# Reshaping a minibinder against a Bacillota N-acetyltransferase

Target, an N-acetyltransferase from Bacillota: MEILKIREHRELAERAAKWFHAKWSIPVEAYQESIAACLRGDKVIPQWYVALEQDEIIGGLGVIENDFHDRPDLTPNVCAVYVEKAWRCQGIAGALLRTVCEDMRQFEIKTLYLLTDHTNFYERYGWEFLCLVQGDGETEPARMYERSTNSI

Starting minibinder: MYSSLDEQQRYPFRYVFRRFREKGGREAVRKAFESVLERAKKDPEYRAAALEFINDFYRAYVRRGASKGVSEEEVRRVLDEFEREIRRLR

Predicted structure:
């Protein structure tokens, strides 16, 4: 299993866009635009990451400015965290999250944020609950977590 | 009730909510609904969940003061069209 930064692997761009589209039902064009911005490299954000096993994408996540919520000051956001069911419970999500923290630290981004409904999951990877945040169009607020990039 | 969906199932609607409010976002909204339809064709549970969400989405949109640039009537009209498309999948 290997974790790759899409910014360094242009050949994976279309496969990644289609994979995230299949998992999250956001139009493939939205992922293509974000990945294209990632590849241009004129800003740190967005970034996209995939986990590969035997040339198949089995997990991934992104880092974007705002994951569709009402706190633009809580930025950047880790989004689209997904691991294929057959590969879960093998530490892949933790490896992806760790990779993101290390990469963002090198860009001097000190804090990452993650909006989720989950409890008792991201805590095991060192993320701490910060506050409730209103996701766009949601009837109930969700949980915003934060993570320092300086800690391992 | 919106609580019957998990965050993955609801995510395209967060995107739609953002794009309804943006200039030039109507094409993105149309494409997001097409993505939901594709999934709903393949997954009857998702189809039922998407119908439940549409019933709640309008109320969330109005309650959160999403009036700038897009009328409540326009949002209702778009949602009604999408609901009809989902129901035709039988």
């Amino acid at each position: 299993m290997e974790i790759l930064k899409i910014r360094e692997h242009r050949e994976l761009a279309e496969r990644a866009a289609k994979w995230f589209h299949a998992k999250w039902s956001i139009p493939v064009e939205a992922y293509q635009e974000s990945i294209a911005a990632c590849l241009r490299g004129d800003k740190v954000i967005p970034q996209w990451y995939v986990a590969l096993e035997q040339d198949e994408i089995i997990g991934g996540l992104g880092v974007i400015e705002n994951d569709f919520h009402d706190r633009p000051d809580l930025t950047p956001n880790v989004c689209a965290v997904y691991v294929e069911k057959a590969w879960r419970c093998q530490g892949i999500a933790g490896a992806l999250l760790r990779t993101v923290c290390e990469d963002m630290r090198q860009f001097e981004i000190k804090t990452l944020y993650l909006l989720t409904d989950h409890t008792n999951f991201y805590e095991r990877y060192g993320w701490e609950f910060l506050c409730l945040v209103q996701g766009d169009g949601e009837t109930e607020p969700a949980r915003m977590y934060e993570r320092s990039t300086n800690s391992i | 009730m919106y609580s019957s969906l998990d965050e993955q199932q609801r995510y395209p609607f967060r995107y739609v909510f953002r794009r309804f409010r943006e200039k030039g976002g109507r094409e993105a909204v149309r494409k997001a609904f097409e993505s939901v339809l594709e999934r709903a064709k393949k997954d009857p549970e998702y189809r039922a969940a998407a119908l439940e969400f549409i019933n709640d989405f309008y109320r969330a949109y109005v309650r959160r003061g999403a009036s700038k640039g897009v009328s409540e009537e326009e949002v209702r009209r778009v949602l009604d069209e999408f609901e009809r498309e989902i129901r035709r999948l039988r």

Every structure and binding outcome here was computed, and none was measured in an experiment.

## Helix 1 and its helix 3 neighbours

The first trial combined R14->E, R18->Y and R39->A in the binder. R14 had formed a salt bridge with target D67, R18 had bridged to target D136 and hydrogen-bonded to the H69 backbone, and R39 had only grazed the target. Predicted affinity was far lower, so the starting sequence remained the working design. E14 sat near target E138, and Y18 made only packing contacts. Placing an acid in an acidic patch was a likely cause, though the replacements were not separated.

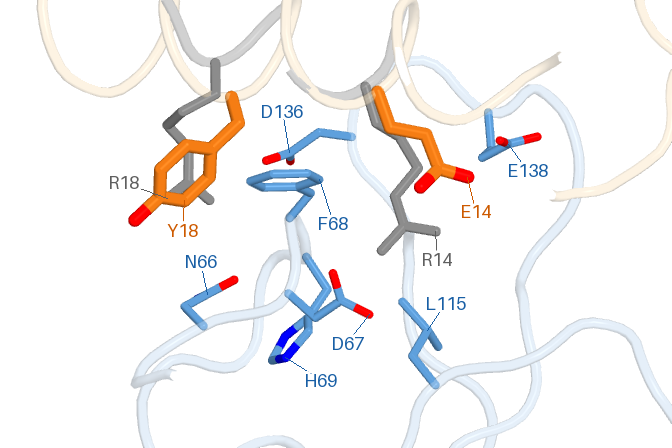
R14->E and R18->Y, with old side chains gray, new ones orange, and target residues including D67, F68, D136 and E138 blue. Dashes in these pictures mark polar contacts in a single prediction; the discussion ignores those that don't recur across predictions.

Next came Y11->Q, R18->F and A60->G. Binder Y11 had nestled among target W24, I26, D67 and F68, hydrogen-bonding to D67. R18 had paired with target D136, and A60 had lain at the margin. The set was predicted to diminish binding and was dropped. Q11 retained only W24, and F18 could not make arginine's polar bonds; either loss may have mattered.

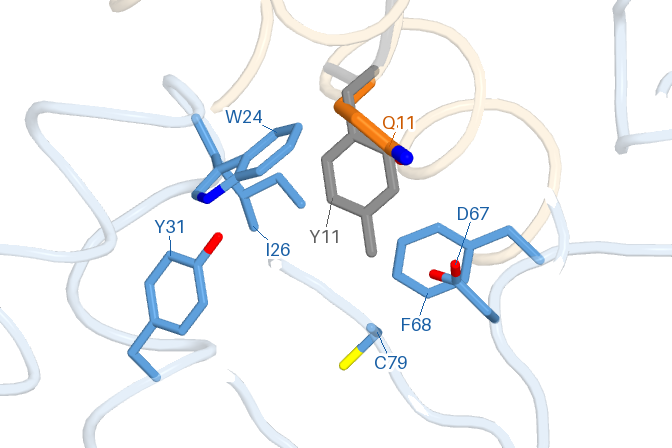
Y11->Q beside target W24, I26, D67 and F68.

D56->N removed a charge from binder helix 3, where the aspartate had brushed target T139. Predicted affinity was essentially unchanged, and D56 stayed. Asparagine made the same faint contact, suggesting that the charge mattered little.

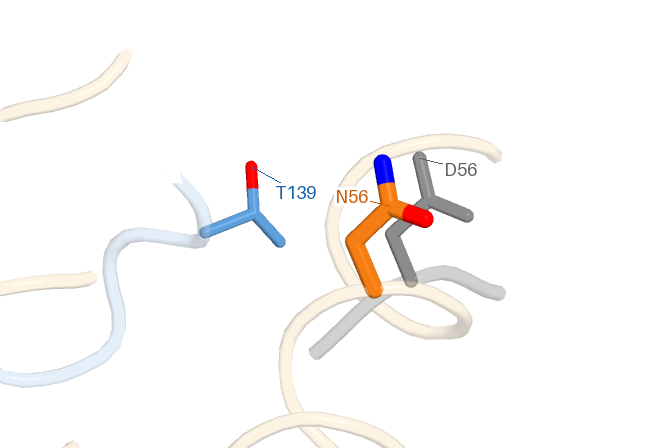
D56->N near target T139.

Y15->L replaced a binder tyrosine that had rested against target I26, P27, A30 and F68. This was expected to reduce affinity sharply and was not kept. Leucine no longer reached A30, and binder K31 and A32 lost their packing against P27. New polar contacts appeared elsewhere, but apparently could not make up for the broad aromatic ring.

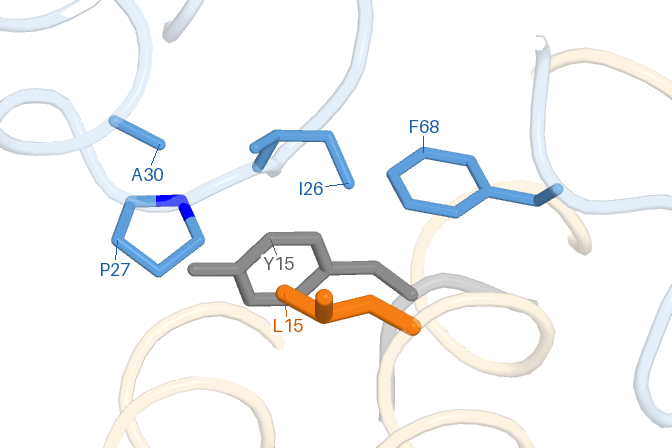
Y15->L among target I26, P27, A30 and F68.

R14->I changed only the binder arginine that had bonded to both the side chain and backbone of target D67. By the score, the variant was far inferior, and R14 remained. Isoleucine preserved the packing against target F68, D136 and E138 but lost the D67 bonds, while binder R18 let go of the H69 backbone. Bulk alone seemed insufficient among these acidic residues.

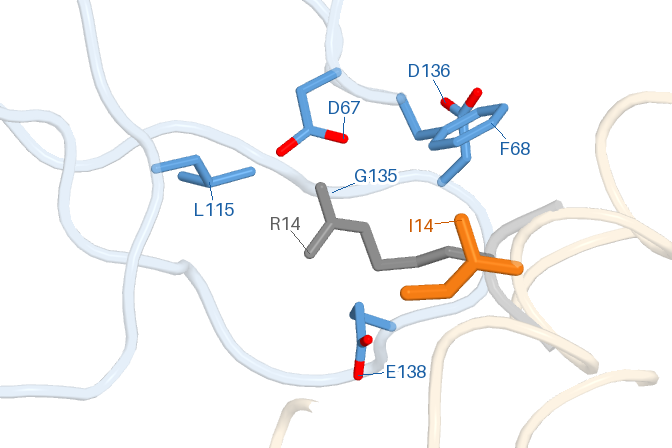
R14->I with target D67, F68, D136 and E138.

## The rim and the binder's N-terminus

F53->T put a small polar residue into binder helix 3, where phenylalanine had made only glancing contact with target G137. Predicted affinity was much higher, and this became the working design. T53 itself had no lasting contact with the target, but binder R18 gained a hydrogen bond to target N66, and binder Y46 gained one to target S25. The benefit was probably indirect, perhaps from the helices settling differently without the bulky ring.

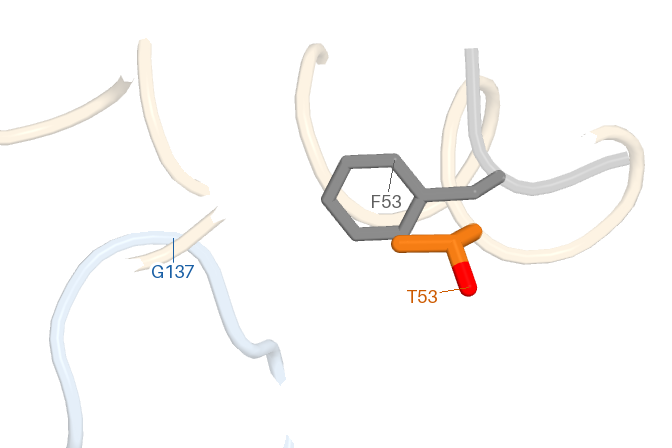
F53->T near target G137.

The following trial joined S3->N, A32->G and V78->M. Binder S3 had touched target W24 and hydrogen-bonded to the V81 backbone, A32 had leaned on target P27, and V78 had made no steady contact. The combination was predicted to boost binding, and all three were carried forward. N3 kept the V81 bond and lay against target Y82, G32 loosened from P27, and binder E38 gained a hydrogen bond to target H21. The new contacts may have helped, but no single replacement could be credited.

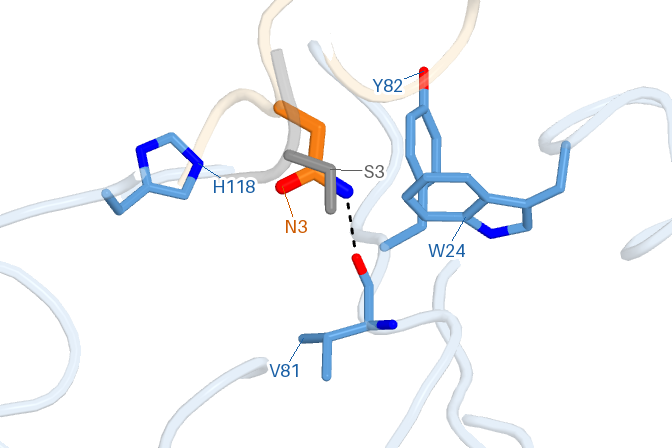
S3->N with target W24, V81, Y82 and H118.

## Around target W24, S25 and I26

Y11->R, F17->M and K31->A were tried together. Binder Y11 had occupied the site between target W24 and F68, F17 had covered target D136 and G137, and K31 had formed a salt bridge with target E29. Predicted affinity fell far below that of the working design, and the set was discarded. R11 paired with target D67 but left F68, M17 kept phenylalanine's partners, and A31 lost the E29 bridge. One new charge pair apparently did not repay those losses.

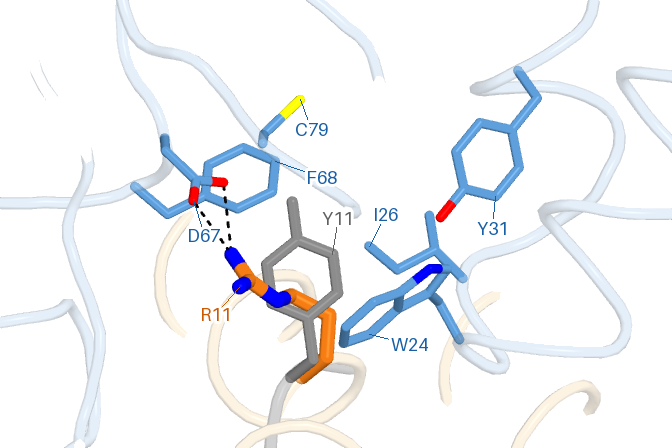
Y11->R among target W24, I26, D67 and F68.

Another trial made Y46->F, V62->L and R84->E. Of these binder residues, only Y46 had engaged the target, through its hydrogen bond to S25. The result was inferior by the score and was set aside. Lacking the hydroxyl, F46 had no steady target contact. That offered a plausible explanation, although the other two replacements could have acted through the binder's fold.

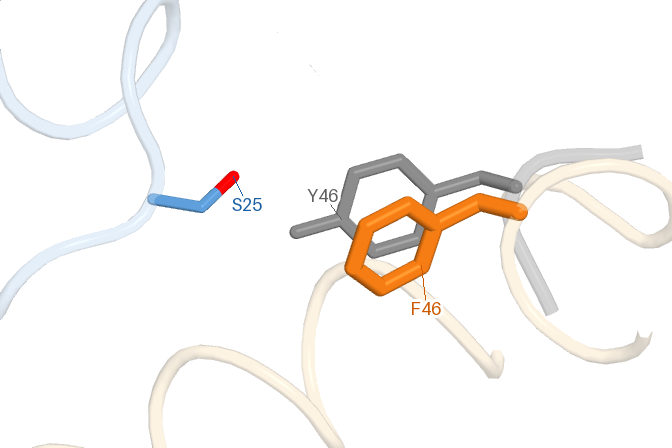
Y46->F beside target S25.

Y11->R then returned, with P12->A and F57->N. Next to the aromatic contacts of binder Y11, P12 had rested on target S25, while F57 had skimmed target G137. This set was expected to reduce affinity and was not adopted. Here R11 bridged to target D67, hydrogen-bonded to Y31 and reached C79 and A80 while retaining F68. A12 still met S25, and N57 stayed peripheral. These contacts did not explain the decline, though binder R64 did lose a salt bridge to target D136.

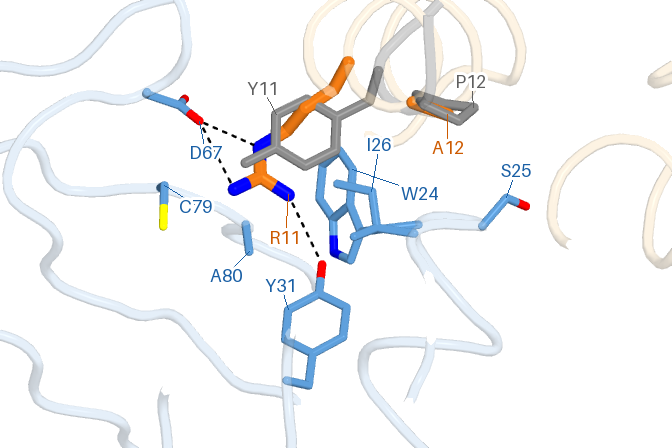
Y11->R and P12->A with target W24, S25, Y31, D67 and C79.

## The acidic patch at target D117, D136 and E138

E7->K, Q8->A and R14->Q altered three polar residues on binder helix 1. E7 had hydrogen-bonded to target T116, H118 and the D117 backbone. Q8 had bonded to the target's K23 backbone and touched W24 and Y82, and R14 by now formed its salt bridge with target E138. The trio was predicted to diminish binding greatly and was rejected. The binder could not be placed reliably, so no new contacts could be read. Removing several polar anchors at once may have been responsible.

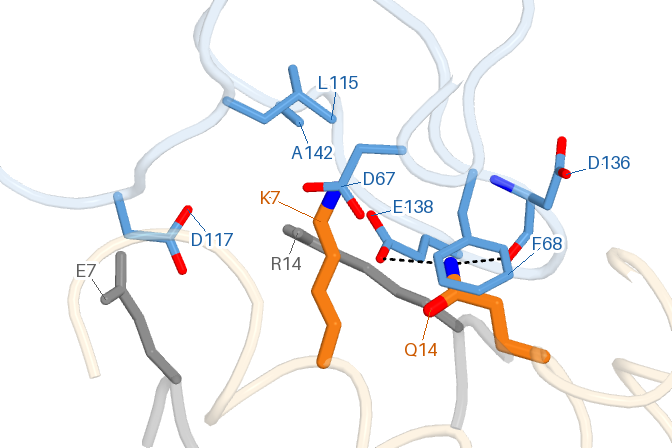
R14->Q and E7->K with target D67, F68, D117 and E138.

R10->N replaced a binder arginine that had made salt bridges with target D117 and E138. Predicted affinity was lower, so R10 was retained. The shorter, neutral asparagine scarcely reached either acid, suggesting that this position needed length, positive charge or both.

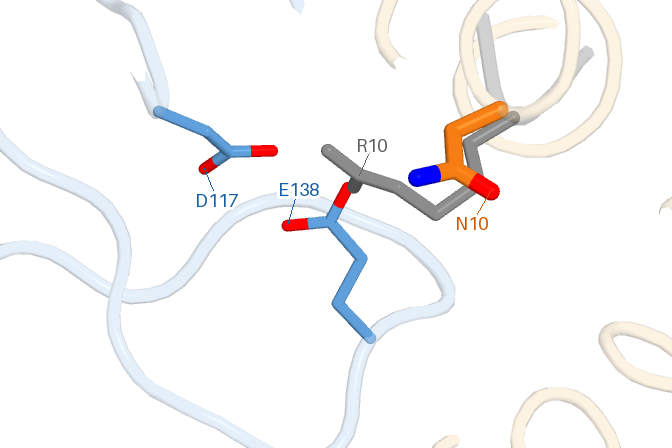
R10->N near target D117 and E138.

P12->S, F17->L and R18->H followed. Binder P12 had contacted target S25, F17 had lain over target D136 and G137, and R18 had linked target N66, H69 and D136. The score rated this variant far inferior, leaving the working design in place. S12 still met S25, but L17 hardly reached its neighbours. H18 traded the D136 salt bridge for a hydrogen bond and lost N66 and H69, and binder E7 also lost hydrogen bonds. The smaller side chains probably spanned this surface poorly, though their separate effects were unknown.

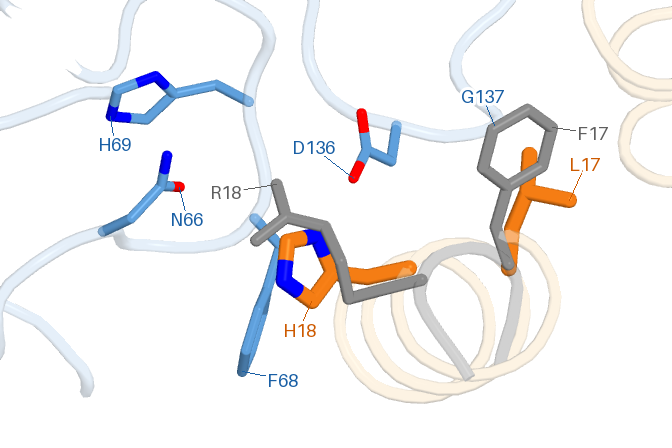
R18->H and F17->L with target N66, F68, H69, D136 and G137.

## Edge contacts from helices 2 and 3

S35->A removed a hydroxyl from binder helix 2, where serine had sat against target S25. Expected affinity stayed about the same, and S35 was kept. Alanine made the same contact, so the hydroxyl seemed dispensable.

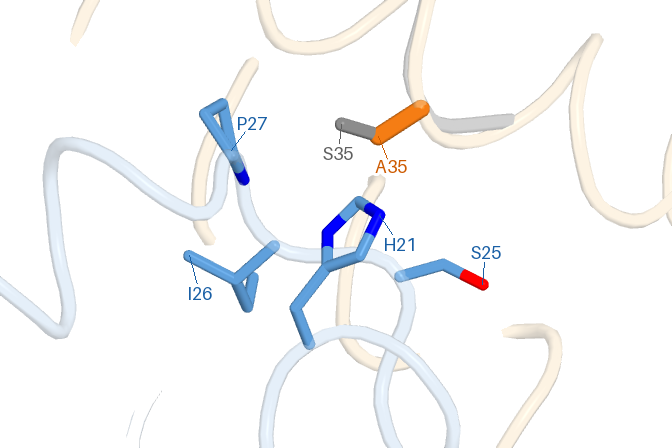
S35->A beside target H21, S25, I26 and P27.

D56->E lengthened a binder side chain that, in the working design, had settled against target T139. The replacement was predicted to diminish binding and was not carried forward. E56 only brushed target G137 and T139. Since the similarly sized asparagine had been tolerated in the starting design, length probably mattered more here than charge.

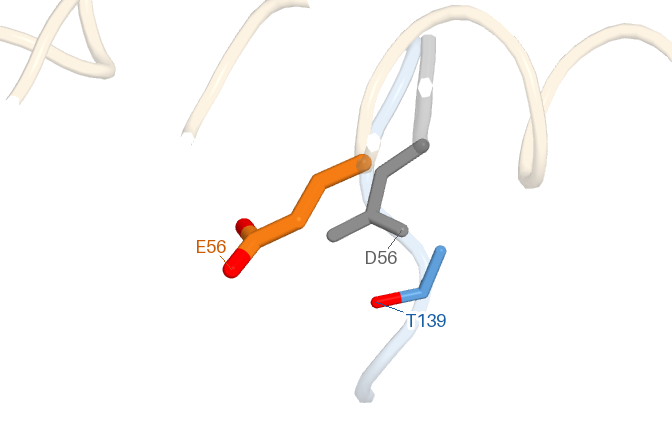
D56->E near target T139.

## The interface as a whole

The best design carried F53->T, S3->N, A32->G and V78->M. Its predicted affinity was far higher than that of the start, and its interface was modelled with confidence.

Final sequence: MYNSLDEQQRYPFRYVFRRFREKGGREAVRKGFESVLERAKKDPEYRAAALETINDFYRAYVRRGASKGVSEEEVRRMLDEFEREIRRLR

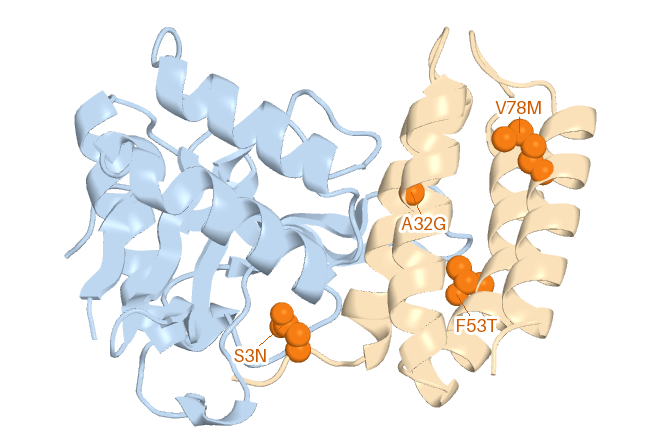
The final complex, with the target pale blue, the binder pale orange and side chains that differ from the start as orange spheres.

The predictions favored a binder anchored by helix 1, with arginines at positions 10, 14 and 18 facing the target's acidic D67, D117, D136 and E138. They also favored aromatic rings at binder Y11 and Y15, covering target W24, I26, P27 and F68 between them, and at F17, over target D136 and G137. Single replacements supported R10, R14 and Y15. The case for Y11, F17 and R18, and for the polar contacts of binder E7, Q8, K31 and Y46, rested on combined replacements.

Changes to avoid, by these predictions, were shortening or neutralizing the arginines, introducing an acid in their place, giving up those rings, and lengthening binder position 56. Either serine or alanine suited binder position 35. The predicted gains came from the rim and the supporting helices, with the sequence of helix 1 left intact.